Editing a minibinder for a YbgA family protein, one mutant at a time

The target is a YbgA family protein from Oceanospirillales.

Target sequence: MADIYTSYHALLQHHSRQKYRLMAHHYEGYRELGRYLAQAHDQPLDNVVQHYRERFEYHMAFPATRKSHTNVLQHIFGYLKREIDSASKRDILASIEAYRLGQTSLDVPLTLLDRYIQRFGSDYIRQQSYLNPGLHESDTRSHT

Starting binder: QSTAEEELKAAIRAALAALEYMMDNEDEDGYNDDDDDEEYDEERENEEAFGAFLESHEGNEDFFDFMFRKDQ

This is the structural model for those sequences.
Amino acid sequence: MADIYTSYHALLQHHSRQKYRLMAHHYEGYRELGRYLAQAHDQPLDNVVQHYRERFEYHMAFPATRKSHTNVLQHIFGYLKREIDSASKRDILASIEAYRLGQTSLDVPLTLLDRYIQRFGSDYIRQQSYLNPGLHESDTRSHT
Amino acid sequence: QSTAEEELKAAIRAALAALEYMMDNEDEDGYNDDDDDEEYDEERENEEAFGAFLESHEGNEDFFDFMFRKDQ
């Protein structure tokens, strides 16, 4: 059994980095698991890890859609609104709209948004698993 | 340092209380109106602060584990 959740801190950090990935699949999972972890600090770690993994997999089994991806992209854009100029904001928003309308694949607005986040985003948003495929190895199908 | 340890425990308790508050009081039904909304600015700032807290204490992962593994 692979043990990627070896501590309570690692679970909290994993959960913090999954906000937008869970938002794309089943946003109630982000809130459910966040509440659970906030209240689970006095439980045996093995039980917490087992429960968290089972529920996380349950929520991630809901399919992401063009609509949910559009919503996520718009939320992530919010982390840039005070950091970049109006022309750049317009470019990003136009790319997201083109995706919403079915004119491009997801990787087009995602790659553009990621470029700006790497330069101007906080460590928190840079480390979101939604933007970093190495943290969720199975999502490449929906991007290509 | 015993005082530093107690300050860390207090910070962790405060962070967990903030996490619970964010999850319990967050209502995210207005997806398309939040780009310029100050309400969602605060939500984003809270998430950033929580994430930053966890990152700043990565070297203290064993301390988090110690809190869990204490059996009375």
């Amino acid at each position: 059994m692979a043990d990627i959740y070896t501590s309570y801190h690692a679970l909290l950090q994993h959960h913090s980095r999954q906000k937008y990935r869970l938002m794309a699949h089943h946003y109630e999972g982000y809130r459910e698991l966040g509440r659970y972890l906030a209240q689970a600090h006095d439980q045996p770690l093995d039980n917490v890890v087992q429960h968290y993994r089972e529920r996380f997999e349950y929520h991630m089994a809901f399919p992401a859609t063009r609509k949910s991806h559009t919503n996520v992209l718009q939320h992530i854009f919010g982390y840039l609104k005070r950091e970049i100029d109006s022309a750049s904001k317009r470019d990003i928003l136009a790319s997201i709209e083109a995706y919403r309308l079915g004119q491009t694949s997801l990787d087009v607005p995602l790659t553009l948004l990621d470029r700006y986040i790497q330069r101007f985003g906080s460590d928190y948003i840079r480390q979101q698993s939604y933007l970093n495929p190495g943290l969720h190895e199975s999502d490449t199908r929906s991007h290509t | 340092q015993s005082t530093a340890e107690e300050e860390l425990k207090a910070a962790i308790r405060a962070a967990l209380a903030a996490l619970e508050y964010m999850m319990d009081n967050e209502d995210e039904d207005g997806y398309n109106d939040d780009d310029d909304d100050e309400e969602y600015d605060e939500e984003r700032e809270n998430e950033e602060a929580f994430g930053a807290f966890l990152e700043s204490h990565e070297g203290n992962e064993d301390f988090f584990d110690f809190m869990f593994r204490k059996d009375q």

Every structure and binding effect described here is a computer prediction; none of it has been measured in a laboratory.

The first mutant puts isoleucine in place of Leu19, on the binder's first helix, and phenylalanine in place of Tyr31, in the loop after it. It is likely a much poorer binder than the current lead, which at this point is the starting design. In the lead, Leu19 rests against the target's Gly34 and Ala38, while Tyr31 lies against the target's Asn71 and His75. With both edits the model no longer settles on a trustworthy placement, so there are no new contacts to compare. Both swaps are small, and the contacts don't say which one matters. The starting design remains the lead.

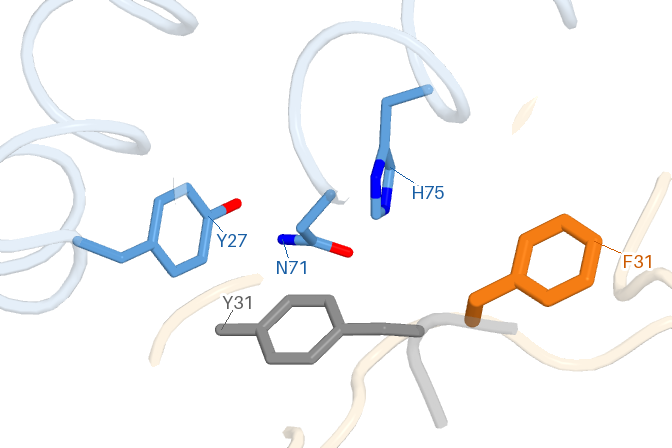
Phenylalanine in place of Tyr31, laid onto the earlier design's pose, with the old side chain gray, the new one orange and the target's Tyr27, Asn71 and His75 blue. Dashes in these pictures mark polar contacts in a single prediction; the description keeps to bonds found in a majority of the models.

The second mutant has leucine in place of Asp33, in the same loop, and leucine in place of Glu61, on the third helix. Taken as a whole, it may well bind the target more tightly than the current lead. Asp33 has no steady contact with the target, whereas Leu33 packs against the target's Gln74 and Leu93. Leu61 stays against the target's His9, as Glu61 did. A plausible reason is that a greasy side chain at 33 suits the nonpolar Leu93 better than a charged one, though the two edits aren't separated. Both are carried forward in the new lead.

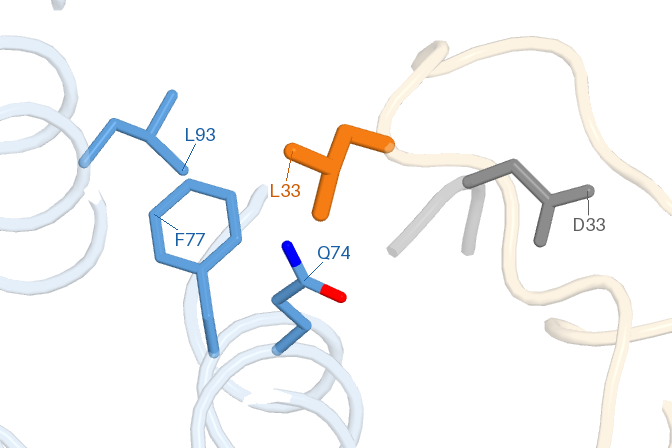
Leucine in place of Asp33, with the old binder laid onto the new pose, near the target's Gln74, Phe77 and Leu93.

Next come arginine in place of Glu20, on the first helix, alanine in place of Asp27, in the loop, and alanine in place of His57, at the end of the second helix. One would expect this mutant, compared with the current lead, to bind the target more weakly. Glu20 forms a salt bridge with the target's Arg35 and a hydrogen bond with its Gln39. Arg20 only packs against Arg35, and two positive charges side by side probably repel. The other two positions merely brush the target before the change, but the three edits arrive together, so the blame can't be assigned. None is kept.

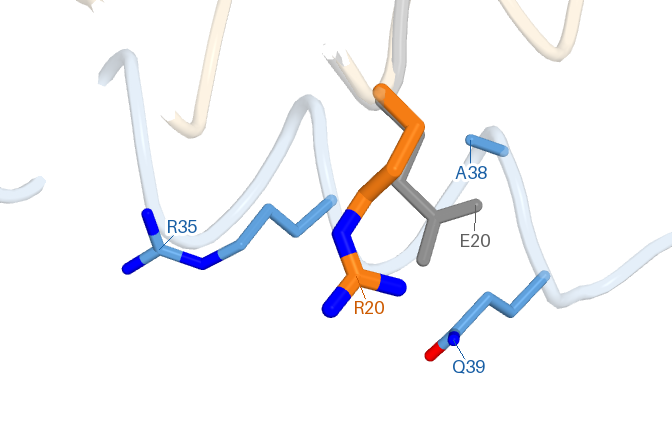
Arginine in place of Glu20, beside the target's Arg35, Ala38 and Gln39.

A single edit follows: glycine in place of Glu58, in the loop between the second and third helices. The result is likely a poorer binder than the current lead. Glu58 packs against the target's His9, and glycine, having no side chain, can do little more than graze it. The lost contact probably accounts for at least part of the drop, and since nothing else changes, the effect belongs to this position. Glu58 stays.

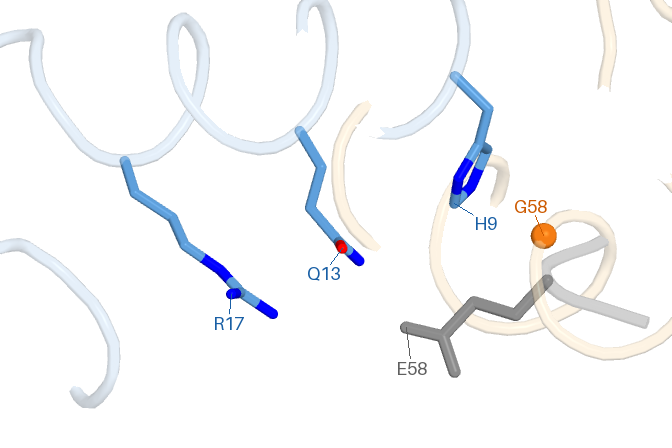
Glycine in place of Glu58, near the target's His9, Gln13 and Arg17.

The same glycine at 58 returns in the next mutant, joined by glycine in place of Tyr40 and aspartate in place of Glu47, both on the second helix. Taken together, these edits may well leave the binder holding the target less tightly than the current lead does. Tyr40 packs against the target's His75, and Gly40 has no steady contact. Asp47 keeps the salt bridge with the target's Lys19 but gives up Tyr30, hydrogen-bonding to Tyr79 instead. Glycine at 58 is already predicted to weaken binding by itself, so the share of the other two remains open. The lead is unchanged.

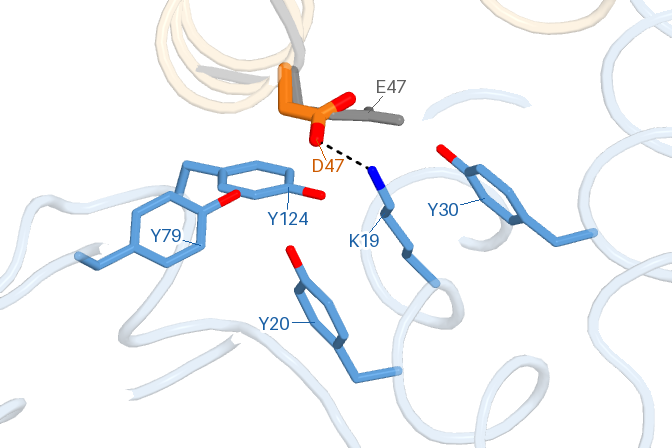
Aspartate in place of Glu47, near the target's Lys19, Tyr20, Tyr30, Tyr79 and Tyr124.

Now valine in place of Phe68, on the third helix. One would expect this mutant, compared with the current lead, to bind the target just as tightly. Phe68 packs against the target's Tyr8 and His41, and the smaller Val68 still reaches both. This suggests the spot asks for a nonpolar side chain more than for an aromatic ring. With no predicted gain, the edit isn't adopted and Phe68 remains.

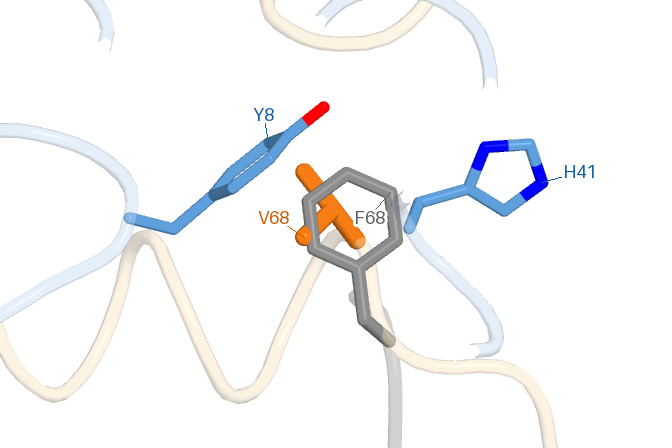
Valine in place of Phe68, beside the target's Tyr8 and His41.

The next mutant combines methionine in place of Leu54, on the second helix, with serine in place of Glu58. It is likely a far poorer binder than the current lead. Leu54 packs against the target's Leu12 and Gln13, and its backbone hydrogen-bonds to His9. In the mutant, the model can't place the binder with any confidence, so the fate of these contacts is unknown. Losing the glutamate at 58 may contribute, as it seems to with glycine, but the pair isn't separated. Both edits are dropped.

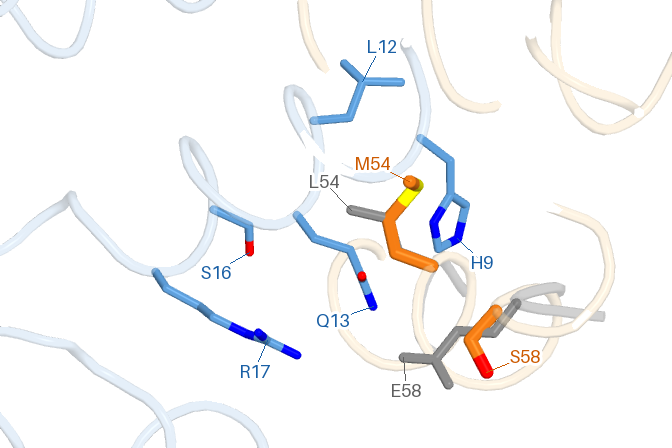
Methionine in place of Leu54 and serine in place of Glu58, near the target's His9, Leu12, Gln13, Ser16 and Arg17.

Two isoleucines come next, one in place of Met23, on the first helix, and one in place of Leu33, in the loop. This mutant may well bind the target far less tightly than the current lead. Met23 lies among the target's Tyr30, Arg31, Gly34 and Arg35, and Leu33 against Gln74 and Leu93. Again there is no reliable placement to inspect. Isoleucine is as nonpolar as the residues it replaces, so greasiness alone doesn't explain the fall; shape may matter, at one site or both. The lead stands.

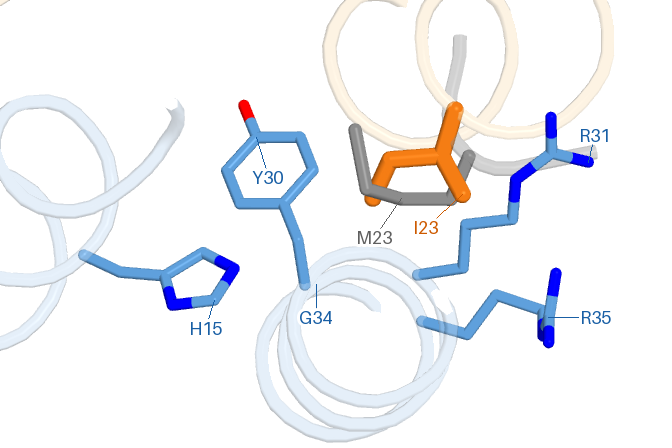
Isoleucine in place of Met23, near the target's His15, Tyr30, Arg31, Gly34 and Arg35.

Three edits away from the contact surface follow: methionine in place of Gln1, at the start of the chain, lysine in place of Glu42, on the second helix, and leucine in place of Phe63, on the third. One would expect this mutant, compared with the current lead, to bind the target more tightly. None of the three positions has a steady contact with the target, before or after. Met23 gains a backbone hydrogen bond to the target's Arg35, but nothing here shows how the edits would cause that, and the contacts don't explain the gain. All three are carried forward.

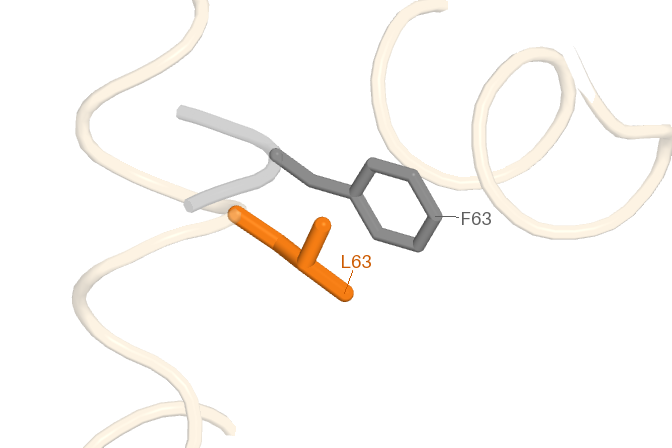
Leucine in place of Phe63, with no target residue close enough to be drawn.

The loop changes again with alanine in place of Asp27 and arginine in place of Asp35. This is likely a better binder than the current lead. Asp27 only skims the target's Tyr27 and His75, and Ala27 does much the same, with a light touch on Arg31 as well. Asp35 grazes the target's Lys81, Arg82 and Lys89, while Arg35 of the binder has no steady contact. Losing an acid near those basic residues would not be expected to help, so the contacts leave this improvement unexplained. Both edits join the lead.

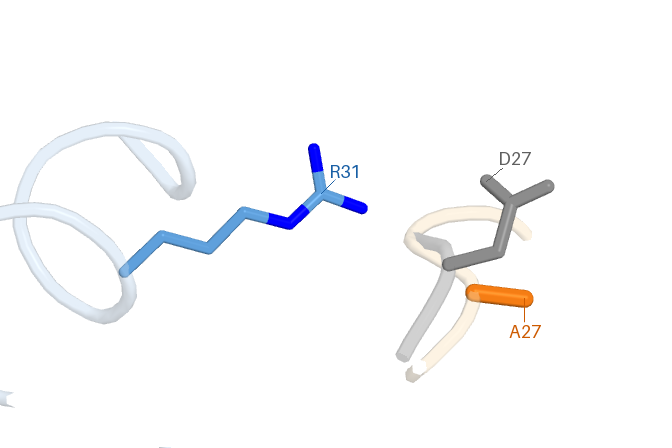
Alanine in place of Asp27, near the target's Arg31.

Another trio: phenylalanine in place of Leu16, on the first helix, valine in place of Leu33, in the loop, and alanine in place of Glu48, on the second helix. Taken together, they may well make the binder hold the target far less tightly than the current lead. Phe16 keeps Leu12 and Ala38 of the target but trades Tyr8 for Leu37. Val33 loses its steady contact with Leu93. Ala48 loses the hydrogen bond to Ser122 and the packing against Tyr79 and Tyr124. Two of the three positions thus let go of the target, a likely reason for the drop, though no single edit can be blamed. The lead keeps all three original residues.

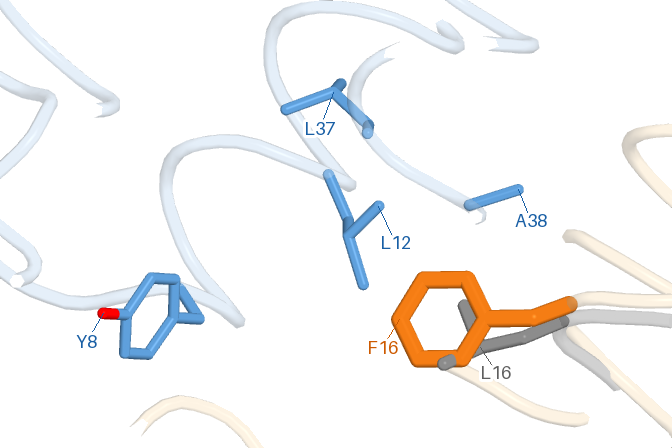
Phenylalanine in place of Leu16, near the target's Tyr8, Leu12, Leu37 and Ala38.

A gentle edit comes next, glutamate in place of Asp29, in the loop. One would expect this mutant, compared with the current lead, to bind the target just as tightly. Asp29 lightly touches the target's Asn71 and His75; with glutamate, the backbone here hydrogen-bonds to His75, while the binder's Tyr31 gives up its packing on Gln74. Charge is preserved, which fits the small effect. Asp29 is retained.

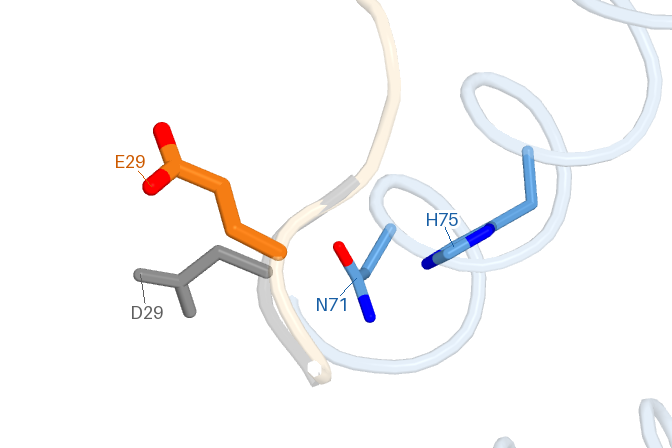
Glutamate in place of Asp29, beside the target's Asn71 and His75.

Two acids now give way to aromatics: tryptophan in place of Glu28, in the loop, and tyrosine in place of Asp41, on the second helix. The mutant is likely a much poorer binder than the current lead. Trp28 touches more of the target, packing on Met23, Tyr27, Asn71 and His75, but the backbone hydrogen bonds to Asn71 and His75 disappear. Tyr41 still packs against the target's Arg82, yet the salt bridges from Asp41 to Lys81 and Arg82 are gone. Lost charge pairing is a reasonable suspect, though the edits aren't tested apart. Neither is kept.

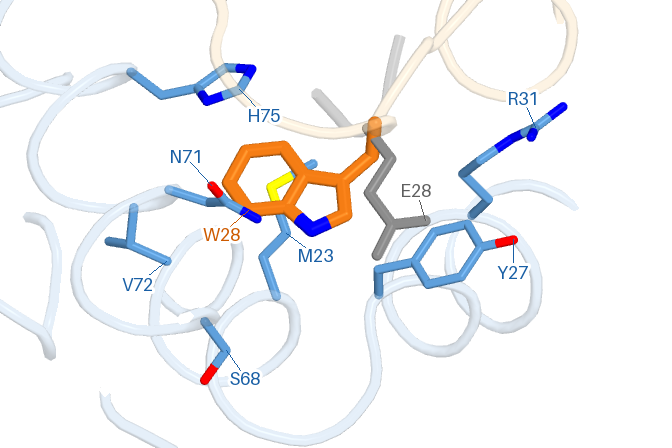
Tryptophan in place of Glu28, near the target's Met23, Tyr27, Arg31, Ser68, Asn71, Val72 and His75.

At the binder's tail, a lone edit puts methionine in place of Asp71. Taken alone, this variant may well bind the target more tightly than the current lead. Asp71 has no steady contact, while Met71 packs against the target's His41, and the neighboring Arg69 gains a hydrogen bond to the backbone of His41. The added contact probably helps, and with only one edit the gain belongs to it. Met71 goes into the new lead.

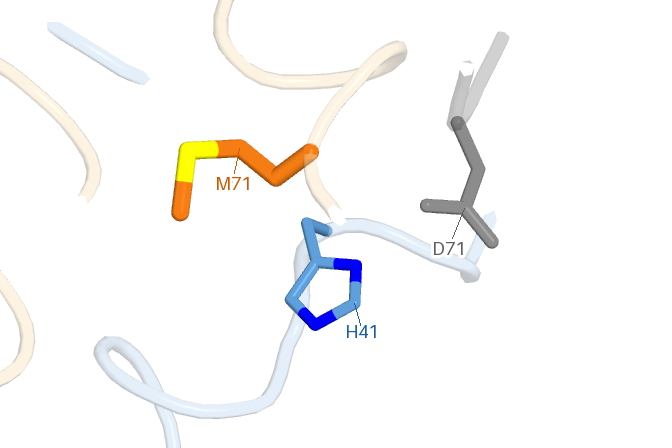
Methionine in place of Asp71, with the old binder laid onto the new pose, beside the target's His41.

The second helix is edited twice in the next mutant, with glutamate in place of Phe50 and aspartate in place of Glu55. One would expect it, compared with the current lead, to bind the target far more weakly. Phe50 brushes the target's Leu12 and Ser16, and Glu50 has no steady contact. Asp55 keeps the salt bridge with Arg17 and the hydrogen bond to Gln127, and adds one to Gln13. A charge near the nonpolar Leu12 may be unwelcome, but the contacts don't account for so large a drop. The lead is unchanged.

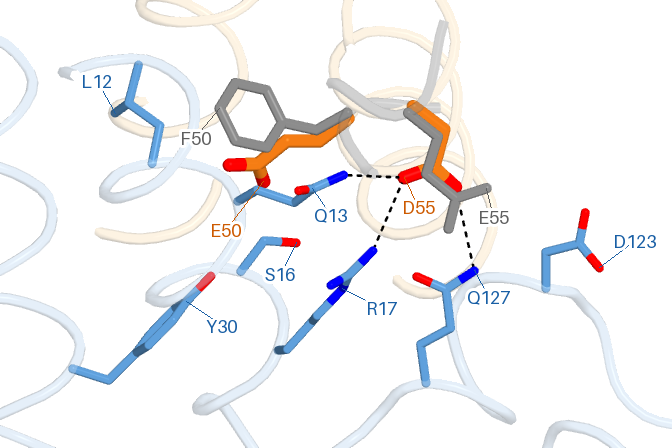
Glutamate in place of Phe50 and aspartate in place of Glu55, near the target's Leu12, Gln13, Ser16, Arg17, Tyr30, Asp123 and Gln127.

Position 23 comes up again, with valine in place of Met23, alongside serine in place of Arg44, on the second helix. This is likely a far poorer binder than the current lead. Met23 packs on the target's His15, Tyr30, Arg31, Gly34 and Arg35; the shorter Val23 keeps only Tyr30 and Arg31. Ser44 loses the hydrogen bond that Arg44 makes to the backbone of Gly78. Smaller side chains probably leave contacts unfilled at both sites, and their shares can't be told apart. Both original residues stay.

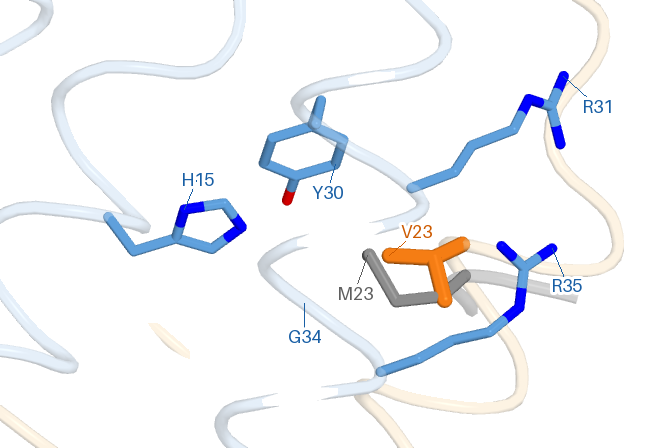
Valine in place of Met23, near the target's His15, Tyr30, Arg31, Gly34 and Arg35.

The next mutant replaces two more acids, with isoleucine in place of Glu26, in the loop, and valine in place of Asp65, on the third helix. Taken together, the edits may well make the binder hold the target far less tightly than the current lead. Ile26 packs on the target's Tyr27, Tyr30 and Arg31 but can't form Glu26's salt bridge with Lys19. Val65 still packs on Tyr8, without Asp65's hydrogen bonds to the backbone of Tyr8 and His9. The lost polar contacts likely outweigh the new packing, though the two sites aren't separated. Neither edit is adopted.

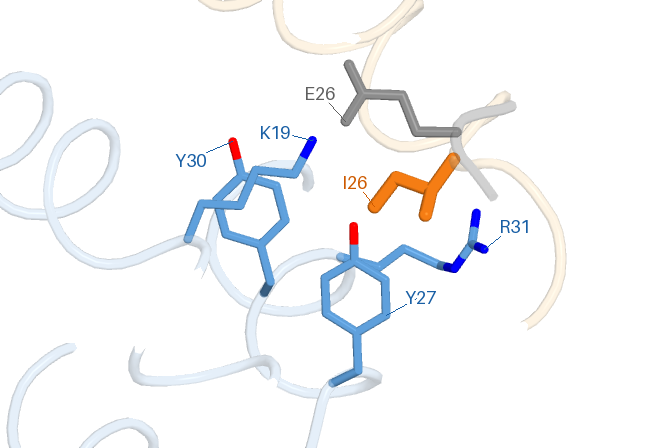
Isoleucine in place of Glu26, near the target's Lys19, Tyr27, Tyr30 and Arg31.

The lead carrying Met71 is therefore the best design overall, and is predicted to bind far better than the starting one. It combines Met1, Ala27, Leu33, Arg35, Lys42, Leu61, Leu63 and Met71.

Final binder: MSTAEEELKAAIRAALAALEYMMDNEAEDGYNLDRDDEEYDKERENEEAFGAFLESHEGNLDLFDFMFRKMQ

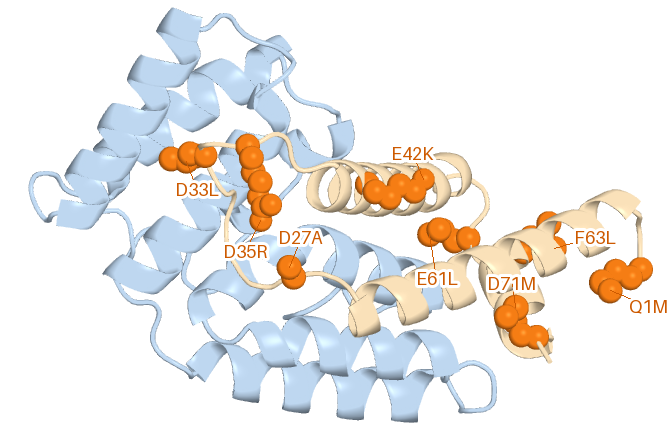
The whole final complex, target pale blue and binder pale orange, with the side chains that differ from the start shown as orange spheres.

What does this target want from a binder? The predictions favor nonpolar side chains at 16, 19 and 23 on the first helix, at 33 in the loop, at 54 on the second helix, and at 61, 68 and 71 toward the end. Leucine at 33 and methionine at 23 appear in the best design, and the branched replacements tried there came only in much weaker combinations. Position 68 tolerates valine as well as phenylalanine, and methionine at 71 helps by itself.

The target's basic residues call for acids: Glu26 and Glu47 facing Lys19, Asp41 facing Lys81 and Arg82, and Glu55 facing Arg17. Glu58 is worth keeping, since glycine there is predicted to weaken binding even alone. Asp65 and Arg44 contribute hydrogen bonds to the target's backbone, and Glu48 one to Ser122. At 29, either acid seems to serve.

What to avoid is trading these acids for greasy or aromatic residues, even when the new side chain packs well, and putting a positive charge at 20, beside the target's Arg35. Most of these warnings rest on edits made together, so they are leanings, not proofs. The gains from the edits at 1, 42 and 63, and from those at 27 and 35, are a reminder that contacts alone don't explain every predicted improvement.